# Fitting a nanobody to a polymer-forming cytoskeletal protein

A tyrosine sits on a target loop, near a pair of isoleucines and a scattering of charged side chains. This patch belongs to a polymer-forming cytoskeletal protein from Polynucleobacter, and our binder, a 124-residue nanobody, meets it mostly through CDR3. Every structure and outcome here is a computational prediction, untested by experiment.

Target sequence: MFEFSKKGPMADTQLTYQTTVGTGSSVTGNFTHRGNMLLSGHLVGDIHQDDAAPDAANGFTAVIGKTGFLEGDIHSAHAIIIGRINGSVLAKGRVEVYPGAVVCGDITYTQINVHPDAKVNGNLKCLLPDTLNIAATTTEVDDLASNVVLMTKAEGA

Starting nanobody: QVQLVESGGGLVQTGDSLRLSCAASGRTSSIYAMGWFRQAPGKERELVAAINWSSGSTYYADFAKGRFTISRDNAKNMLYLRMSSLKPEDTAVYYCAANTHYSGRIIEELFFYWGQGTQVTVSS

Predicted starting complex, target first:
Amino acid sequence: MFEFSKKGPMADTQLTYQTTVGTGSSVTGNFTHRGNMLLSGHLVGDIHQDDAAPDAANGFTAVIGKTGFLEGDIHSAHAIIIGRINGSVLAKGRVEVYPGAVVCGDITYTQINVHPDAKVNGNLKCLLPDTLNIAATTTEVDDLASNVVLMTKAEGA
Amino acid sequence: QVQLVESGGGLVQTGDSLRLSCAASGRTSSIYAMGWFRQAPGKERELVAAINWSSGSTYYADFAKGRFTISRDNAKNMLYLRMSSLKPEDTAVYYCAANTHYSGRIIEELFFYWGQGTQVTVSS
């Protein structure tokens, strides 16, 4: 018997932030964060995570808080959207979009959760595993996550 | 719409125990999770403990483990925090908070409903 992904009671749900932009604050320019970031103010520019940080192995989360407004793109590994983003989320990992959130732009992800009453106006683009990309042939069910309805492609290796 | 009212705060001595209560009213069927947060003077508000309302699964901040116990009574719509071995650094305003949408996450940003807070003061 193995216990893959077994979580303790709610333990994986807590985030701590090394960077916070508070309500009423405004920043212009691109921002690179180590650790998790909370945006509750207004940022004009892109958010990047520091991929070279020694603690970056599981990726960092950019959180757009309830009062947060991002005009630009998120390049962090994970994203949690509670407020508003005018731009795209280019995550390699998990994206969560909560009730009341507004996303005007595309969302790239490997896992996604879009809650009721969240508003997303853009394409959802699932990143496929490298083995599927290398195979060069897909069952079209996998390609439908790329925002294109295609005829079934031939199977291959 | 959920309303939350805390009670049970007060002045106690180091080493004492105290039980906080939170009464939830209004559209309580929408509650997904509840938690206790605290804010000491000059510090940011921090999570103390949280509980999933239906499953009873719990989370505790590191400083609370072994000393604090969160519990709930779904039938009475009551949330509790039993605090033992209190220290002066536990002095804070304690808030009850509720999250009314599905999430596996316990972060302050997802708690949209808050009580007024109850003061806990732990003297030396």

Numbering runs sequentially along each chain, without an antibody scheme. Each variant is compared with the baseline, the best design so far.

## CDR3 along the target's loops

Can a hydrocarbon replace the binder's Glu109? E109I removes a side chain that hydrogen-bonds to the target's Tyr17 and rests against Tyr17 and Leu38. The modelled interface deteriorates sharply, and no reliable binding pose emerges. Isoleucine is shorter and cannot accept that hydrogen bond, which may explain the loss.

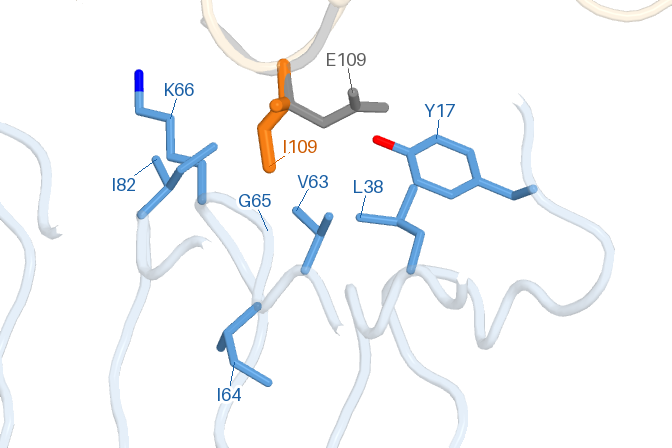
E109I overlaid on the earlier pose near target Tyr17 and Leu38, with the old side chain gray, the new one orange and target residues blue. Each close-up shows one of several predicted models, with close polar atoms joined by dashes; the discussion ignores those that don't recur across predictions.

Does branching matter at binder position 106? I106L replaces an isoleucine that lies against the target's Met10 and Thr13 and pairs backbones with Thr13. The modelled interface improves, and I106L joins the baseline. The leucine only grazes Thr13 and Gln14, and binder Tyr102 stops packing against target His115, so the contacts do not explain the gain.

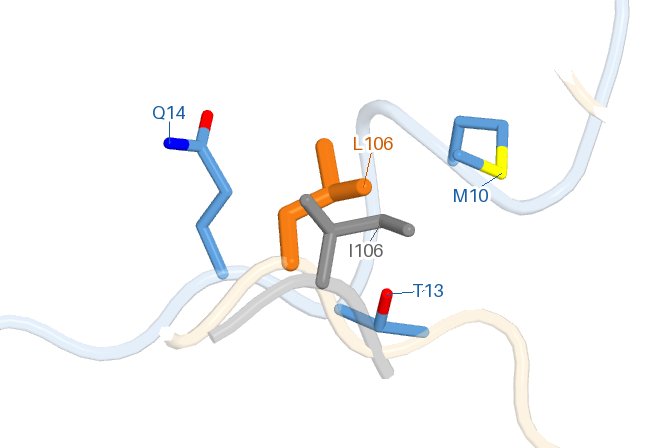
I106L beside target Met10, Thr13 and Gln14.

Is there room for a side chain at binder Gly104, which just brushes the target's Thr13? With G104D, the modelled interface improves, and this edit is kept too. The pose shifts, though the aspartate hardly meets Thr13 either. Giving up glycine's flexibility may steady the loop.

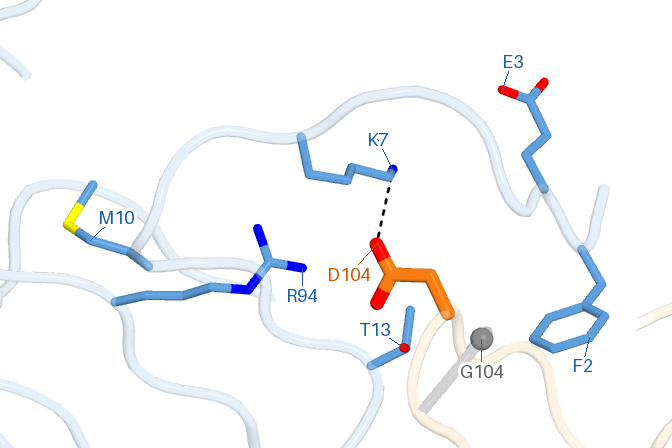
G104D with target Lys7, Thr13 and Arg94.

What about lysine for binder Tyr102? In this baseline, the tyrosine that Y102K replaces packs against the target's His115 and bonds to it through its backbone. The modelled interface holds level, so the baseline stands. The pose moves, the lysine only skims His115, and binder Tyr59 leaves target Phe4, suggesting these contacts are dispensable.

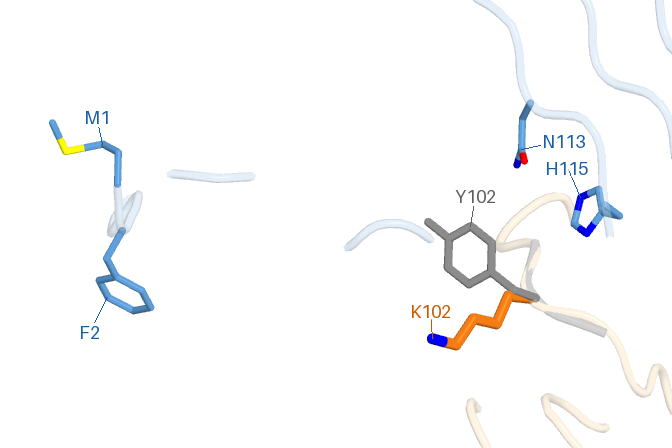
Y102K near target Phe2 and His115.

## Around the target's Tyr98 and Phe2

What happens when several contacts change together? N52S/S103L/L110S alters binder Asn52, which rests on target Phe2; Ser103, which touches and hydrogen-bonds to target Tyr98; and Leu110, which lies against target Ile82 and Tyr98. The modelled interface deteriorates badly, leaving no trustworthy pose. Losing a hydroxyl and a hydrophobic contact around one tyrosine could be responsible, but no single edit can be blamed.

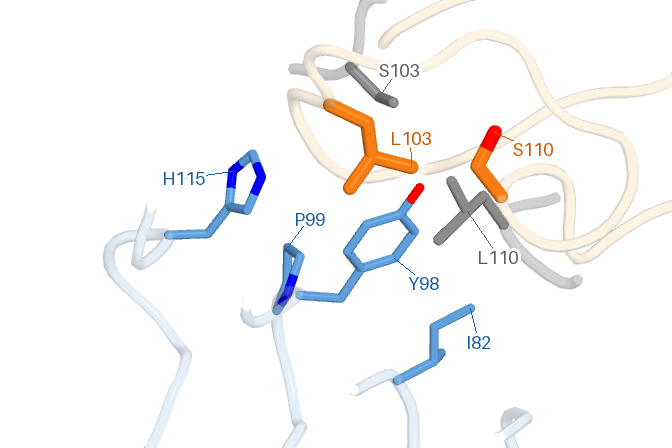
S103L and L110S around target Ile82 and Tyr98.

Would a longer acid matter at binder position 104? D104E extends an aspartate that scarcely reaches the target's Thr13. The modelled interface is essentially unchanged, and aspartate stays. Glutamate is just as peripheral, while binder Tyr59 gains target Met10 and binder Ser103 loses its packing on target Tyr98. Either acid appears to serve.

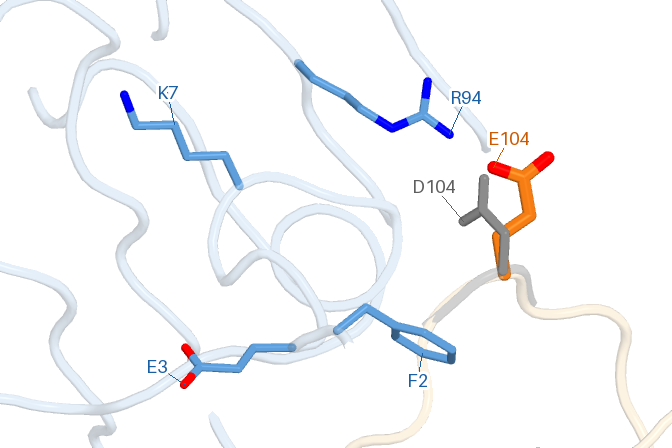
D104E near target Lys7 and Arg94.

Can an aromatic ring add anything in CDR2? S57Y enlarges a binder serine that lightly touches the target's Phe2. The modelled interface neither improves nor deteriorates, and the edit is dropped. Binder Tyr59 picks up target Met10, but the new ring finds no lasting partner, so its bulk seems to go unused.

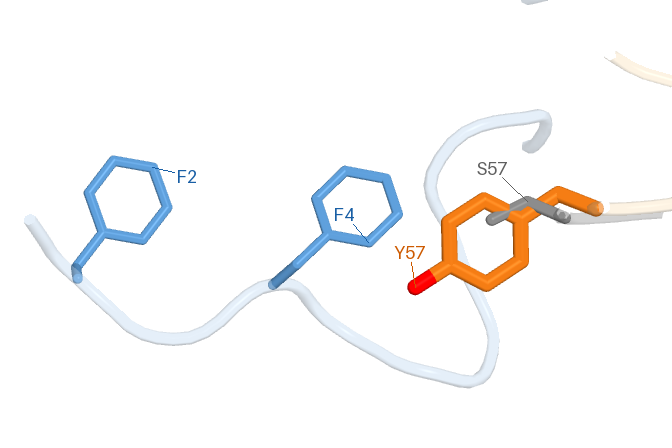
S57Y beside target Phe2 and Phe4.

## From the target's Thr13 to its Ile82

Could binder Ile107 be polar? I107S removes a side chain nestled against the target's Gln14 and Leu15. Here the modelled interface deteriorates steeply. The serine hydrogen-bonds to the Leu15 backbone, the pose shifts, and binder Glu109 trades target Leu38 for Ile82. The new bond apparently cannot repay the lost hydrophobic packing.

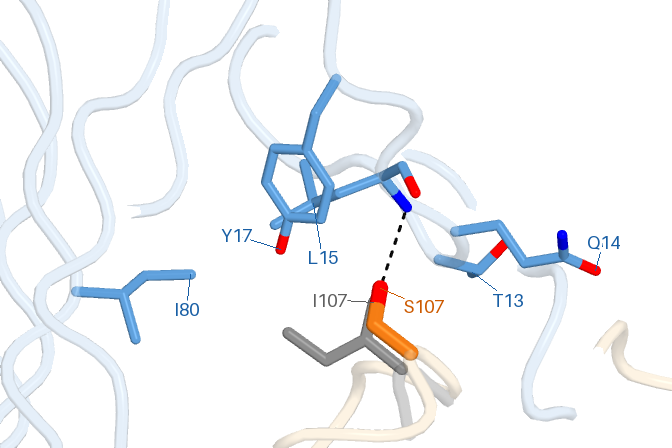
I107S with target Gln14, Leu15 and Tyr17.

What if binder position 106 returns to isoleucine? L106I replaces a leucine that now packs against the target's Phe2 and Phe4 and makes backbone hydrogen bonds with Thr13 and Gln14. The modelled interface deteriorates.

In a shifted pose, isoleucine lies against target Met10 and Gln14 and pairs backbones with Thr13 and Leu15, while binder Asp104 gains a salt bridge to target Arg94. However, the binder loses Tyr59's packing on Phe4, Ser103's packing on Tyr98 and Arg105's bond to the Asp12 backbone. Leucine has now won in both directions, perhaps because branching farther from the backbone suits this loop.

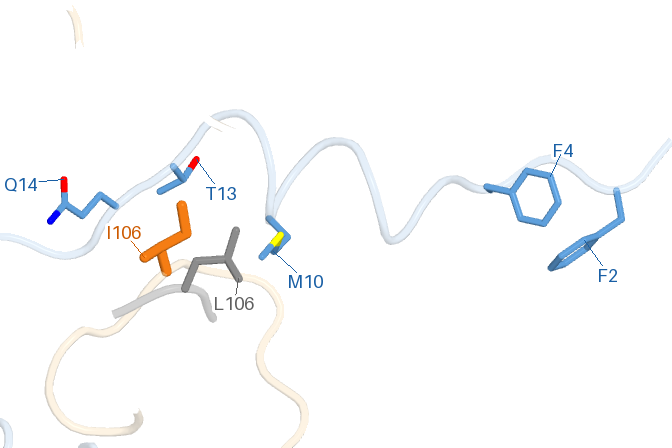
L106I among target Phe2, Phe4, Met10, Thr13 and Gln14.

Can an acid stand in for binder Ser103? S103D replaces the small side chain that sits against the target's Tyr98 and hydrogen-bonds to it. The modelled interface deteriorates severely, with no dependable pose. Aspartate can accept hydrogen bonds, but its extra size and charge may be hard to accommodate so close to the ring.

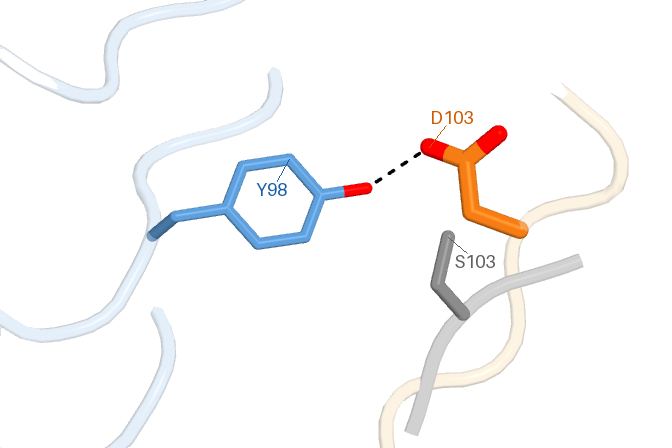
S103D next to target Tyr98.

Will a smaller hydrophobe do for binder Phe112, which leans on the target's Ile82? Under F112V, the modelled interface deteriorates. Valine keeps no consistent target contact, probably because it is too short to reach a partner.

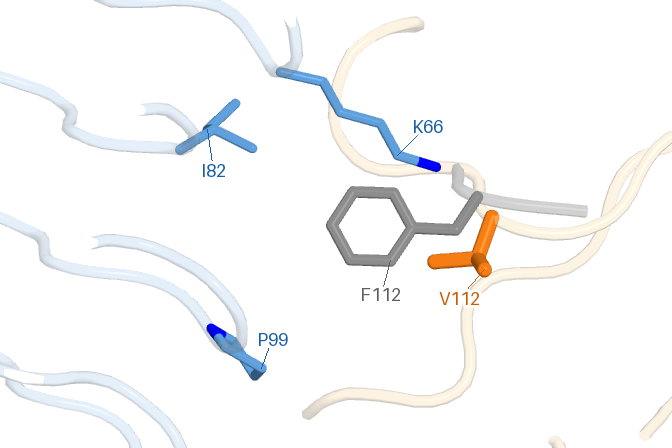
F112V near target Lys66 and Ile82.

How about trimming a single carbon from binder Ile107? I107V shortens the side chain that rests on the target's Gln14 and Leu15. The modelled interface deteriorates by a wide margin. Valine touches the same residues, so the contacts do not account for so large a drop. Taken with the serine result, it suggests that isoleucine's full volume is needed.

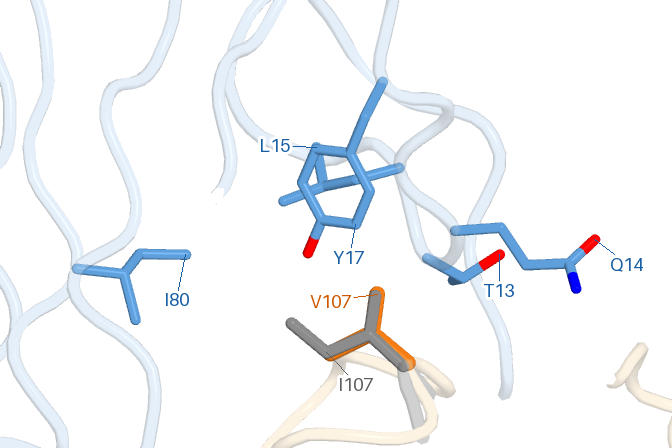
I107V against target Gln14 and Leu15.

## The flanks and middle of CDR3

What do new charges and a new ring bring? N99R/H101Y/F112D changes binder Asn99, which has no stable target contact; His101, which lies against target Tyr98, Pro99 and His115; and Phe112, which rests on target Ile82. The modelled interface improves, and all three edits enter the baseline.

Binder Arg99 grazes target Phe4, Tyr101 stays on Tyr98 and Pro99, and Asp112 forms a salt bridge with Lys66. That charge pair could supply a partner that valine lacked, though the credit belongs to the set.

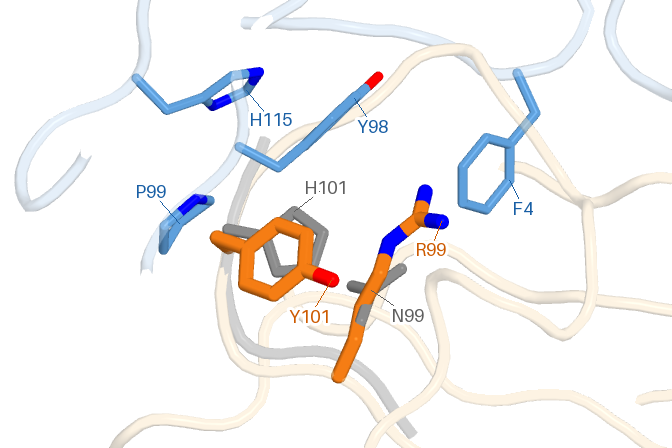
H101Y and N99R with target Phe4, Tyr98, Pro99 and His115.

Does phenylalanine suit other contact points? N52F/Y102F/L110F replaces binder Asn52, now against target Phe2 and Phe4; Tyr102, now against Phe2; and Leu110, against Ile82 and Tyr98. The modelled interface deteriorates drastically, and the prediction settles on no convincing pose. Crowding at position 52 or 110 is plausible, but the edits cannot be separated.

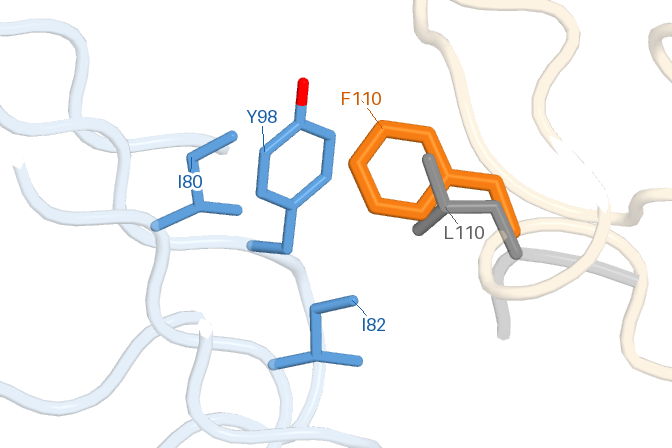
L110F beside target Ile80, Ile82 and Tyr98.

Can proline take over from binder Arg105? R105P removes a residue that forms a salt bridge with the target's Glu96, packs against Ile80 and Glu96, and hydrogen-bonds to the Asp12 backbone, despite the like charge of nearby Arg94. The modelled interface deteriorates heavily.

Proline only skims target Thr13, Ile80, Glu96 and Tyr98. As the pose shifts, binder Asp104 gains a backbone bond to Thr13, Asn52 leaves Phe4, and Leu106 exchanges Phe4 and Thr13 for Met10. Lost charge, lost reach and a constrained backbone probably all contribute.

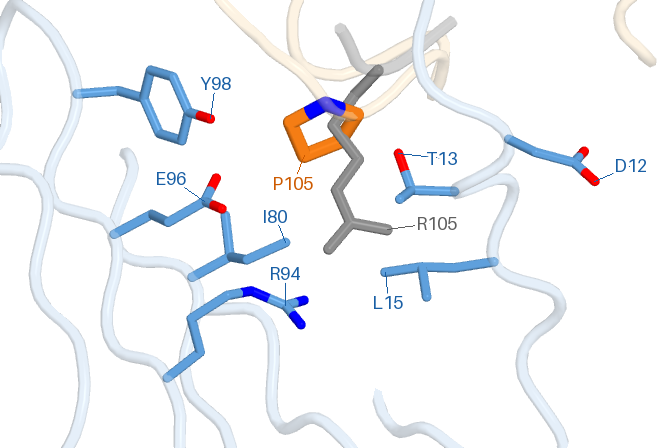
R105P with target Asp12, Ile80, Arg94 and Glu96.

## CDR2 and the target's N-terminus

Does binder Asn52 need its side chain? N52G removes the group resting on the target's Phe2 and Phe4. The modelled interface stays about where it was, so asparagine remains. Glycine just brushes Phe2, and binder Leu106 loses its packing on target Thr13. The asparagine's contacts seem to contribute little.

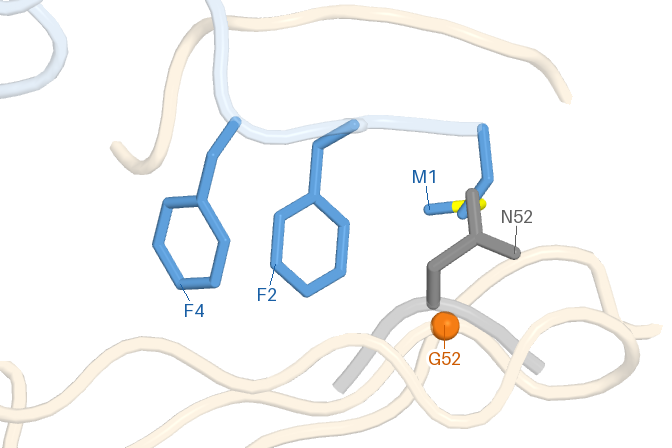
N52G near target Phe2 and Phe4.

Does branching matter at binder position 51? I51L swaps an isoleucine that hardly reaches the target's Phe4. The modelled interface shows no real change, and the baseline is retained. Leucine is equally marginal, which likely explains the indifference.

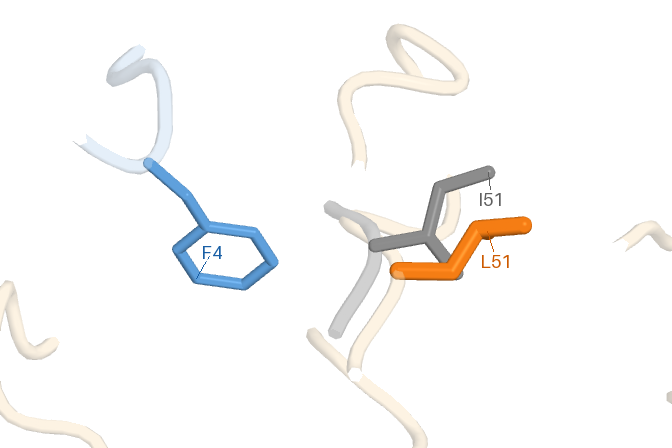
I51L near target Phe4.

## What this target wants

The best design carries N99R/H101Y/G104D/I106L/F112D. Its modelled interface is confidently predicted and greatly improved over the start.

Final nanobody: QVQLVESGGGLVQTGDSLRLSCAASGRTSSIYAMGWFRQAPGKERELVAAINWSSGSTYYADFAKGRFTISRDNAKNMLYLRMSSLKPEDTAVYYCAARTYYSDRLIEELFDYWGQGTQVTVSS

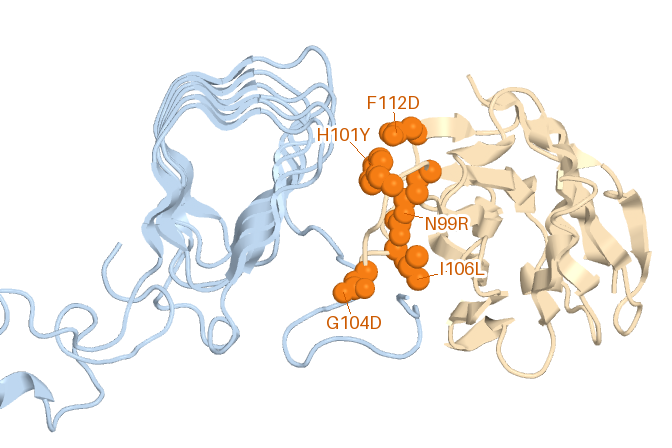
The final complex, with the target pale blue, the binder pale orange and side chains that differ from the start as orange spheres.

The predictions favor a CDR3 that matches this mixed surface closely. The binder needs a small, neutral hydrogen-bonding residue at 103 for target Tyr98, arginine at 105 for Glu96 and Ile80, a full isoleucine at 107 for Gln14 and Leu15, and glutamate at 109 for Tyr17. Leucine is preferred at 106, against target Phe4 and Thr13, and either acid suits 104.

Binder Leu110, against target Ile82 and Tyr98, looks worth keeping, although it was changed only in combinations. Arg99, Tyr101 and Asp112, which pairs with target Lys66, are supported as a group. Binder positions 51, 52, 57 and 102 tolerate the single edits tried, without benefit.

The models argue against an acid at binder position 103, proline at 105, anything smaller at 107, isoleucine at 109 and valine at 112. They also caution against trading close packing for a new hydrogen bond or salt bridge, which need not make up the difference.